# Mutating a nanobody against an acylphosphatase

An isoleucine on a strand of the acylphosphatase from Methanolacinia offers a binder both a backbone for hydrogen bonding and a greasy side chain. The nanobody studied here is modelled against that strand and a neighbouring helix. All structures and binding outcomes below come from computation, not measurement.

Target sequence: MAMAQDTDASGITEEQTPRLKTIEAYVTGKVQGVGFRACVRRIASQLSITGEVMNLEDGRVCIRASGDDIIIDKFLSSLQECPRAHIRDIDIYEKEPMDYEDFEIVRVY

Starting nanobody: QVQLVESGGGSVQAGGSLRLSCAASGRTSSIYAMAWFRQAPGKERENVAVINLVLPRKYYAESVKGRFTISRDNAKNTVYLQMNSLKPEDTAVYYCAAARRSIGGLAPASEYDYWGQGTQVTVSS

A model of the two together, with the target as the first chain:
Amino acid sequence: MAMAQDTDASGITEEQTPRLKTIEAYVTGKVQGVGFRACVRRIASQLSITGEVMNLEDGRVCIRASGDDIIIDKFLSSLQECPRAHIRDIDIYEKEPMDYEDFEIVRVY
Amino acid sequence: QVQLVESGGGSVQAGGSLRLSCAASGRTSSIYAMAWFRQAPGKERENVAVINLVLPRKYYAESVKGRFTISRDNAKNTVYLQMNSLKPEDTAVYYCAAARRSIGGLAPASEYDYWGQGTQVTVSS
Repeated sequence: MAMAQDTDASGITEEQTPRLKTIEAYVTGKVQGVGFRACVRRIASQLSITGEVMNLEDGRVCIRASGDDIIIDKFLSSLQECPRAHIRDIDIYEKEPMDYEDFEIVRVY
Repeated sequence: QVQLVESGGGSVQAGGSLRLSCAASGRTSSIYAMAWFRQAPGKERENVAVINLVLPRKYYAESVKGRFTISRDNAKNTVYLQMNSLKPEDTAVYYCAAARRSIGGLAPASEYDYWGQGTQVTVSS
């Protein structure tokens, strides 16, 4: 609700919040230790995708991304352009919509 | 035309594993996605996994998350479904399907152009 979630609403009970799509994606490949998380954050920022990215202990990278469904598709395609990384597979699950404030690199303990 | 032939079905106790195979033959260069569906008696056919053959993307139903893995053998035009930690509710006929267009998520059966004959998977408690 903080800032602007309701700014698109009309005065006719048609207060419109953004309709977010949220995915949880697991990226397999040469994706750790090669600057991939920073690249993911940069791409997410450029596309106004919110969410988080983290390295997993099994060598995968987990991405949670919220945004418009067409933009999410572009976001996933853009990950192939990250330098030094080599994506072998992306396993994708659609999740309940979640509202993130920005896109963060996080730690998993 | 494209033919799809499934194999690997059978009976297993709960907690067990099975690996299904789907061999594609014919004009396979026109296939852009392949999928596994399942249908239990009295239920509608459910899309459980999709592999996009153009992009390195795989999609799964929440009900099989962490238990099923779709994969392919590039050289053999074969797609697999590795099913681990099987439950009685996974009992169904499993169908392989293929589409002449890229598929970007779980999709209804009507989006698929070619179908295999199905292979029975039975999971007993």

Numbering runs sequentially along each chain, without an antibody scheme, and residues belong to the binder unless marked as the target's.

That isoleucine is target I92. In the starting CDR2 loop, P56 and K58 form backbone hydrogen bonds with target I90, and K58 also with target I92, against which R57 and Y59 rest. In the framework, Y60 lies against target D91 and Y93, while E62 and K65 form salt bridges with target K95 and E24, respectively. Each variant is made from and compared with the baseline, the best design so far.

1. What does P56D+R57L+K58R do in CDR2? The variant is predicted to bind worse. In the baseline, P56 touches target Q80, R57 forms a salt bridge with target D73, and K58 forms one with target D89. The variant has no reliable placement on the target, so its contacts are unknown and the loss cannot be assigned to any one mutation.

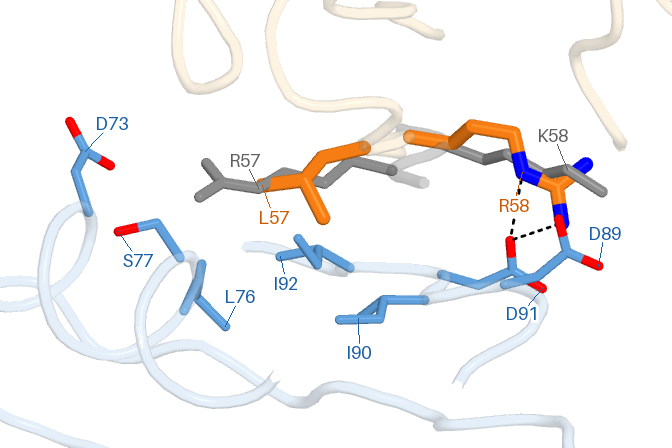
K58R and R57L are shown near target D73, L76, D89 and I92, with old side chains gray, new ones orange and target residues blue. These views use one predicted model apiece and draw its polar contacts as dashes; the text counts only contacts that most of the models share.

2. How does P56Q fare on its own? The modelled interface deteriorates sharply. Proline sits against target Q80 while its backbone bonds to target I90, and with glutamine no dependable binding geometry emerges. Proline's ring restricts the backbone, so it may hold CDR2 in a shape that suits the target strand.

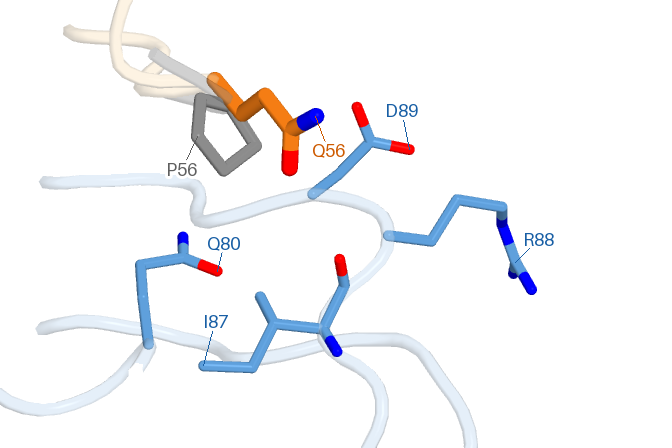
P56Q is shown with target Q80, I87, R88 and D89.

3. What follows from K58N? The modelled interaction gets weaker. Lysine lies along target D89 and pairs with its negative charge, whereas asparagine is shorter and neutral. Losing that pairing is a plausible cause, though the new complex is too uncertain to confirm it.

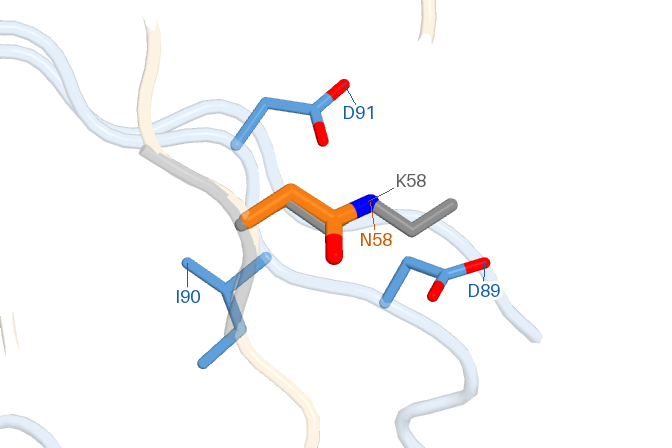
K58N is laid onto the baseline pose beside target D89, I90 and D91.

4. What happens with R57K? This variant is predicted to bind worse. Besides its salt bridge, R57 hydrogen-bonds to target S77 and the backbone of target D73, and leans on target L76 and I92. Lysine's contacts cannot be established, but positive charge alone is evidently not enough to reproduce arginine's fit.

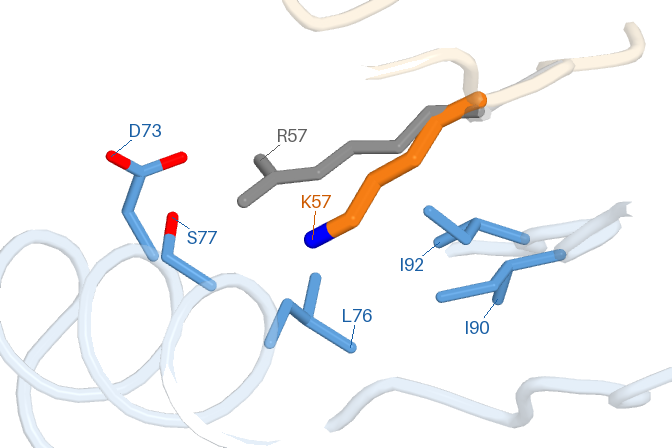
R57K is overlaid on the baseline pose near target D73, L76, S77 and I92.

5. How does R57S+K58P+Y59W compare? The modelled interaction becomes much weaker, with no trustworthy arrangement of the partners. Serine lacks arginine's reach, and tryptophan adds bulk where Y59 meets target I92. Proline has no backbone NH to donate, so it could disrupt strand pairing at position 58, although these effects cannot be separated.

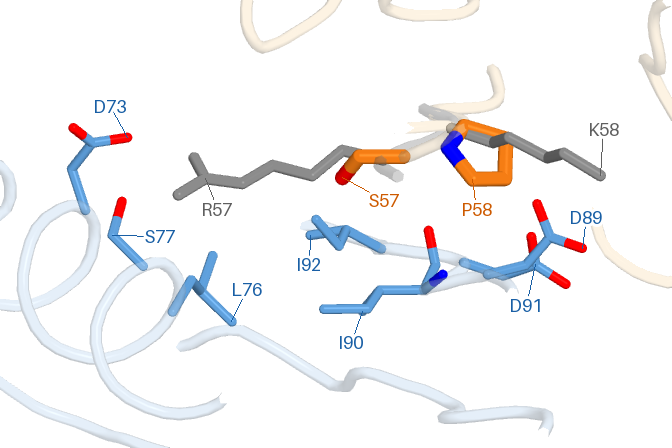
R57S and K58P are laid onto the baseline pose near target D73, D89, I90 and I92.

6. What comes of P56L+R57M+Y59S? The design is predicted to bind far worse. It gives up the proline beside target Q80, arginine's polar bonds to the helix and the aromatic ring against target I92. Any of these might matter, and the model settles on no clear replacement contacts.

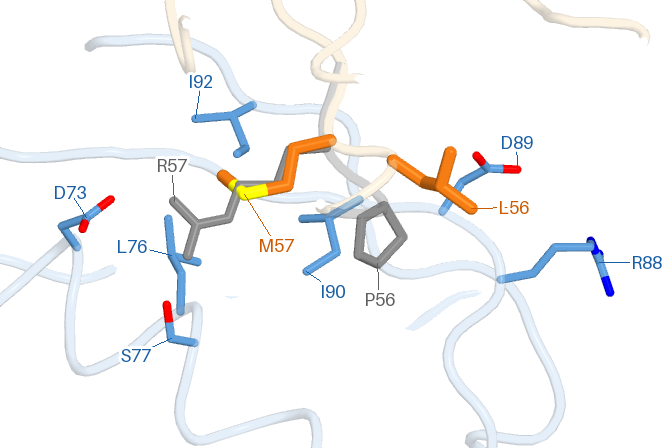
R57M and P56L are overlaid on the baseline pose near target L76, S77, R88 and I90.

7. What does I31L do in CDR1? The modelled interface improves greatly, and this variant becomes the baseline. Neither isoleucine nor leucine makes steady contact with the target, so the contacts do not explain the gain. Moving the side chain's branch point may alter packing within the nanobody, but that is conjecture.

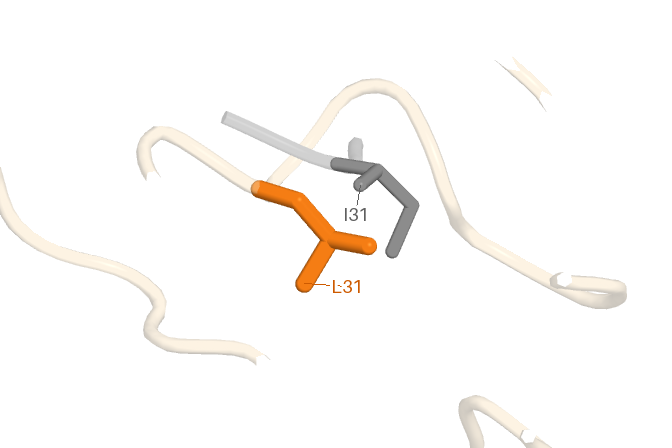
I31L is shown with no target residue close enough to be drawn.

8. Where does P56S+R57M+L106S lead? The modelled interaction is much weaker than in the new baseline, and the nanobody's position becomes uncertain. L106, in CDR3, has no lasting target contact to lose. Suspicion therefore falls on CDR2, where serine may loosen the backbone and methionine cannot keep the salt bridge to target D73, though an indirect CDR3 effect remains possible.

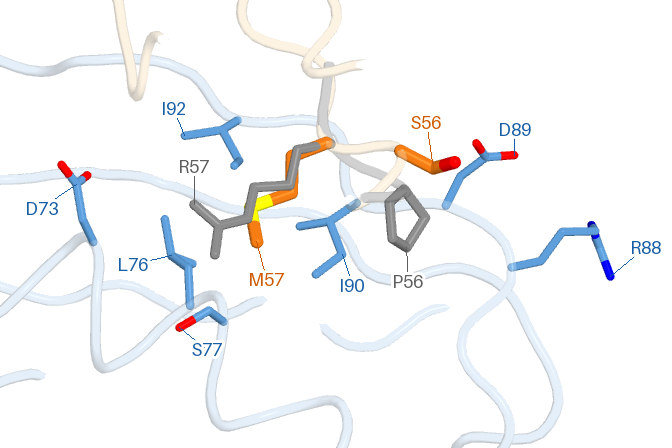
R57M and P56S appear with target D73, L76, R88 and I90.

9. What is the effect of R57M+K58T+E111S? The variant is predicted to bind much worse. It removes the charges that pair with target D73 and D89, while E111 in CDR3 has no regular partner on the target. Threonine also lacks lysine's reach, which may contribute, but there is no credible complex in which to check.

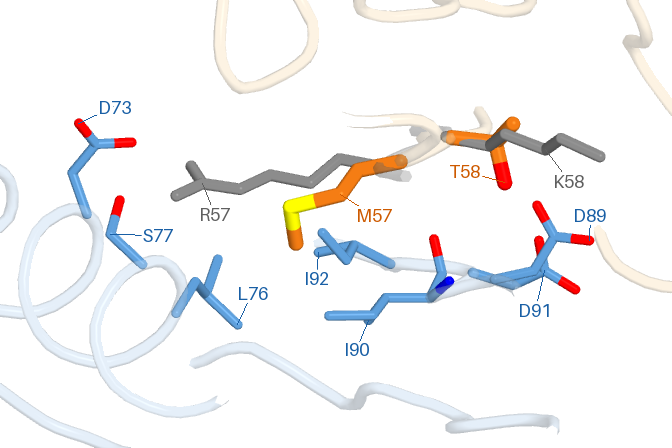
R57M and K58T are laid onto the baseline pose near target D73, L76, D89 and I92.

10. How does the nanobody respond to R57A+K58W+Y59S? Its modelled interface deteriorates severely, leaving the new contacts undefined. Alanine and serine offer far less surface to target I92 than arginine and tyrosine, and tryptophan cannot form a salt bridge with target D89. Lost packing and lost charge pairing may both play a part.

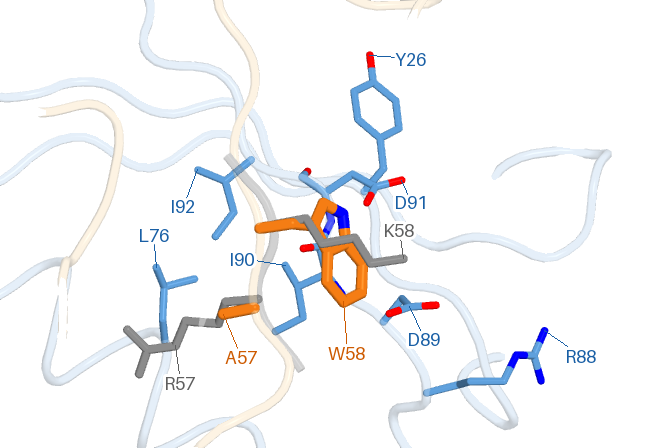
R57A and K58W are overlaid on the baseline pose near target Y26, L76, D89 and I92.

11. What about R57K+K58R+Y59P? The modelled interaction gets far weaker, and no reliable fit is found. Both positive charges survive, but on differently shaped side chains. Proline removes the ring that meets target I92 and constrains the backbone beside the paired strand, a plausible problem that this combination does not isolate.

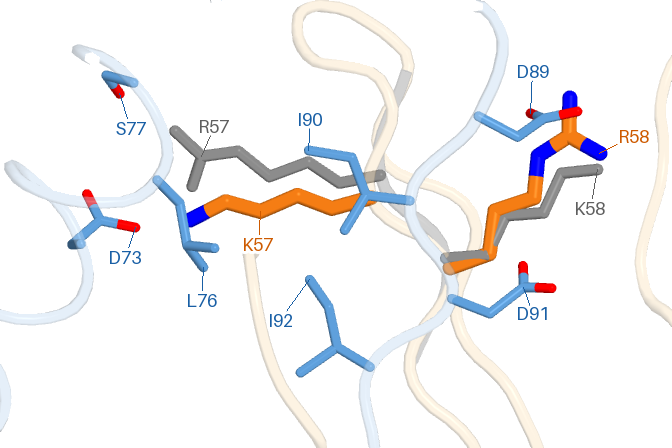
R57K and K58R are laid onto the baseline pose near target D73, S77, D89 and D91.

12. What results from N52Q+P56G+R57M? This design is predicted to bind far worse and cannot be placed with confidence. N52, also in CDR2, makes no steady target contact, whereas P56 and R57 both do. Glycine's flexibility fits the idea, suggested by P56Q, that position 56 benefits from rigidity, though the other mutations may share the blame.

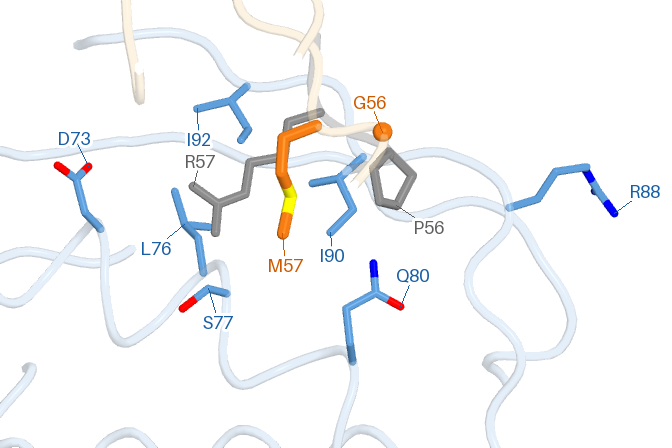
R57M and P56G are shown with target D73, L76, Q80 and I90.

13. How does K58I+Y59E+G104E turn out? The modelled interface deteriorates greatly. In the baseline, K58 pairs with target D89, Y59 rests on target I92, and G104 in CDR3 only grazes target K21 and D73. Removing a positive charge and adding negative ones near target aspartates could cause repulsion, but the variant's geometry is unresolved.

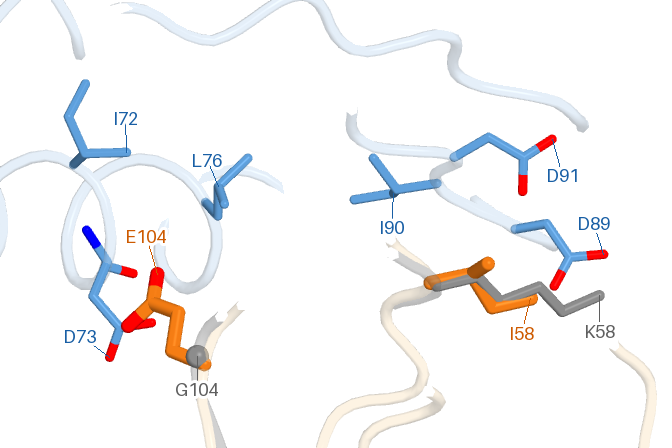
K58I and G104E are overlaid on the baseline pose near target I72, D73, D89 and D91.

14. What does L55P do in CDR2? The modelled interaction becomes much weaker, with no well-defined complex. L55 only brushes target S77, so lost contact hardly explains so large an effect. Proline may instead force an unsuitable bend just before P56 meets the target strand.

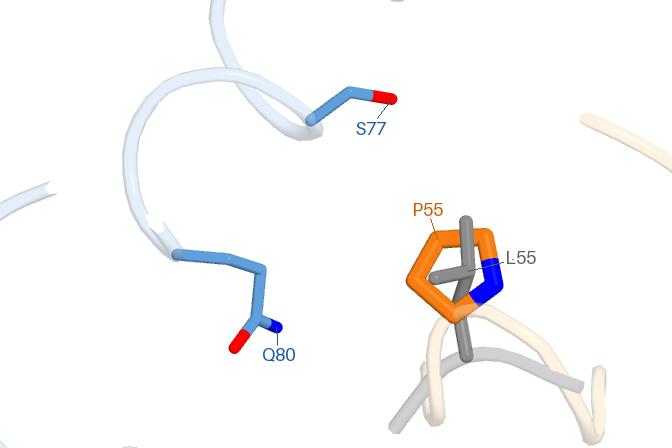
L55P is shown beside target S77 and Q80.

15. How does K58M compare with the baseline? It is predicted to bind far worse. Methionine roughly matches lysine's length and could in principle keep the backbone bonds, but it has no charge to offer target D89. Although its contacts are uncertain, this result and K58N together suggest that the salt bridge matters.

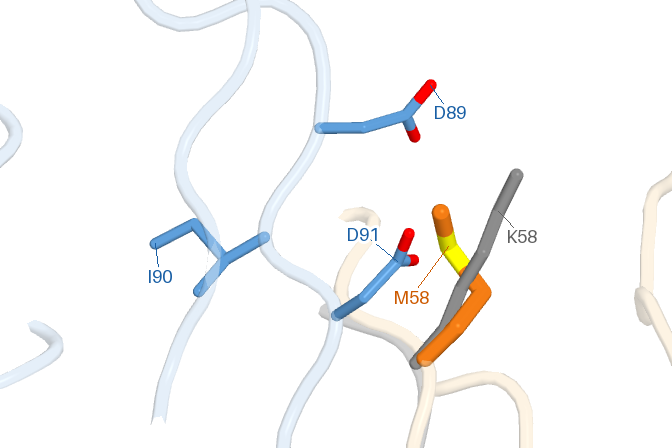
K58M is laid onto the baseline pose beside target D89, I90 and D91.

16. What happens with R57L+A107D+A109P? The variant is predicted to bind far better, and all three mutations join I31L in the baseline. Leucine gives up arginine's polar bonds to target D73 and S77, keeps the packing against target L76 and I92, and adds target I90. A compact hydrocarbon side chain plausibly suits this greasy patch. Elsewhere, L55 now rests on target S77, and the G104 backbone hydrogen-bonds to target K21. Positions 107 and 109 make no steady target contact before or after, but may shape CDR3. Leucine cannot take sole credit, especially since R57L also appears in variant 1 with different companions.

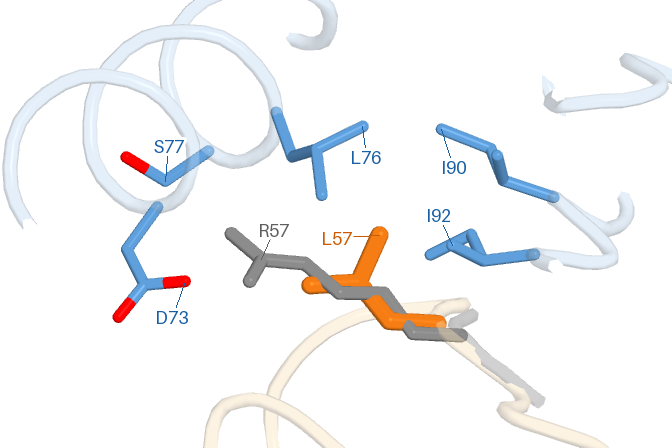
R57L is shown with target D73, L76, S77, I90 and I92.

17. What follows from Y59R? The modelled interface deteriorates sharply. Like tyrosine, arginine lies against target I92, and it adds a salt bridge to target D73, but it also brings positive charge close to target K21. That repulsion, or the loss of the flat aromatic ring, apparently outweighs the new pairing.

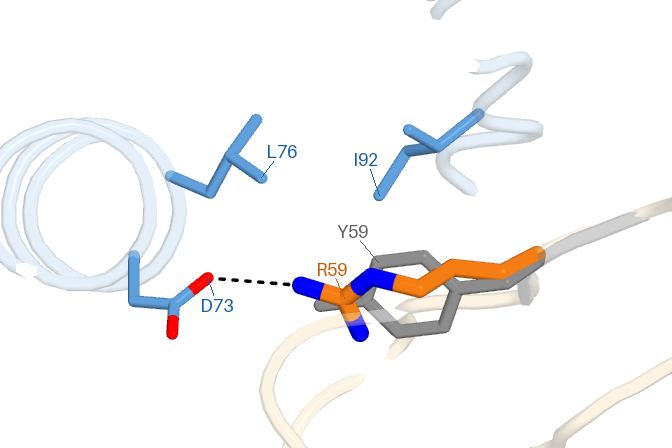
Y59R is shown with target D73, L76 and I92.

18. How does L55S+L57I+G104D fare? The modelled interaction gets much weaker. Serine loses the packing against target S77 and only skims target Q80. Isoleucine keeps target I90 but loses target L76 and I92, perhaps because it branches closer to the backbone. At position 104, the bond to target K21 disappears and aspartate sits against the like-charged target D73. P56 gains contact with target I87 and D89, which evidently does not compensate. Each mutation is a possible culprit.

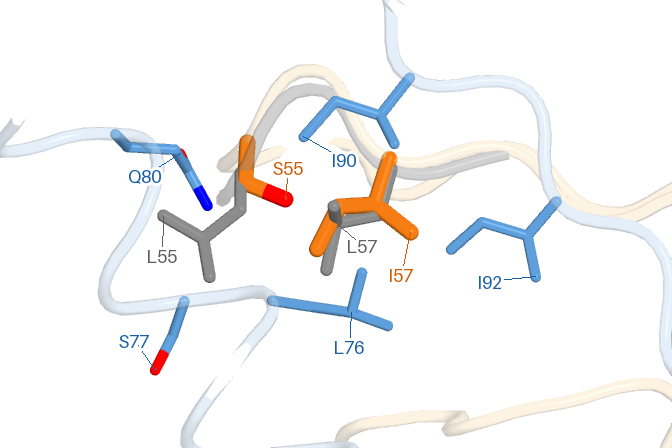
L57I and L55S appear with target L76, S77, Q80, I90 and I92.

19. What is the effect of L57Y? The design is predicted to bind far worse. Tyrosine retains contact with target L76, I90 and I92, adding hydrogen bonds to target Q80 and the backbone of target L76. Meanwhile, P56 trades target Q80 for target R88, and L106 gains a backbone hydrogen bond to target E94. These contacts do not readily explain the loss, though the larger ring may push CDR2 out of its preferred seat.

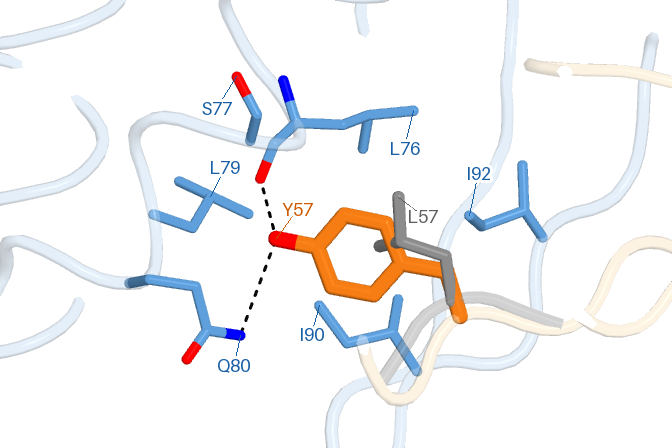
L57Y is shown with target L76, L79, Q80, I90 and I92.

The best design is variant 16, which carries I31L+R57L+A107D+A109P. It has a confidently modelled interface and is predicted to bind far better than the starting nanobody.

Final sequence: QVQLVESGGGSVQAGGSLRLSCAASGRTSSLYAMAWFRQAPGKERENVAVINLVLPLKYYAESVKGRFTISRDNAKNTVYLQMNSLKPEDTAVYYCAAARRSIGGLDPPSEYDYWGQGTQVTVSS

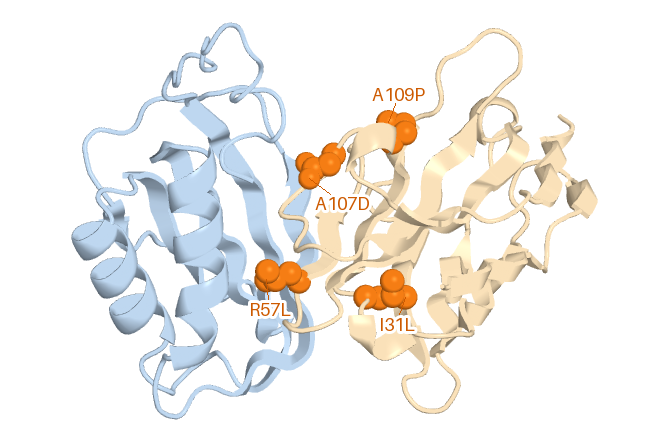
The whole final complex is shown with the target pale blue, the binder pale orange and the side chains that differ from the start as orange spheres.

Against this target, the predictions favor a CDR2 that pairs backbone to backbone with target I90 and I92, as P56, K58 and the adjoining framework residue Y60 do in the final design. They favor rigid proline at 56, positively charged lysine at 58 facing target D89, and aromatic tyrosine at 59 against target I92. At 57, the best design fits leucine against target L76, I90 and I92, with no salt bridge to target D73. Around this core, L55 meets target S77 and the G104 backbone reaches target K21. Y60, E62 and K65 extend the interface, though their importance is untested.

Away from the interface, the predictions favor leucine at 31, while D107 and P109 are supported only in combination with L57. They argue against proline at 55, neutral replacements for K58, tyrosine at 57 and arginine at 59, and more tentatively against acidic residues at 104, near target D73. An extra hydrogen bond or salt bridge is no guarantee of better predicted binding here, where the shape and fit of CDR2 appear to count for more.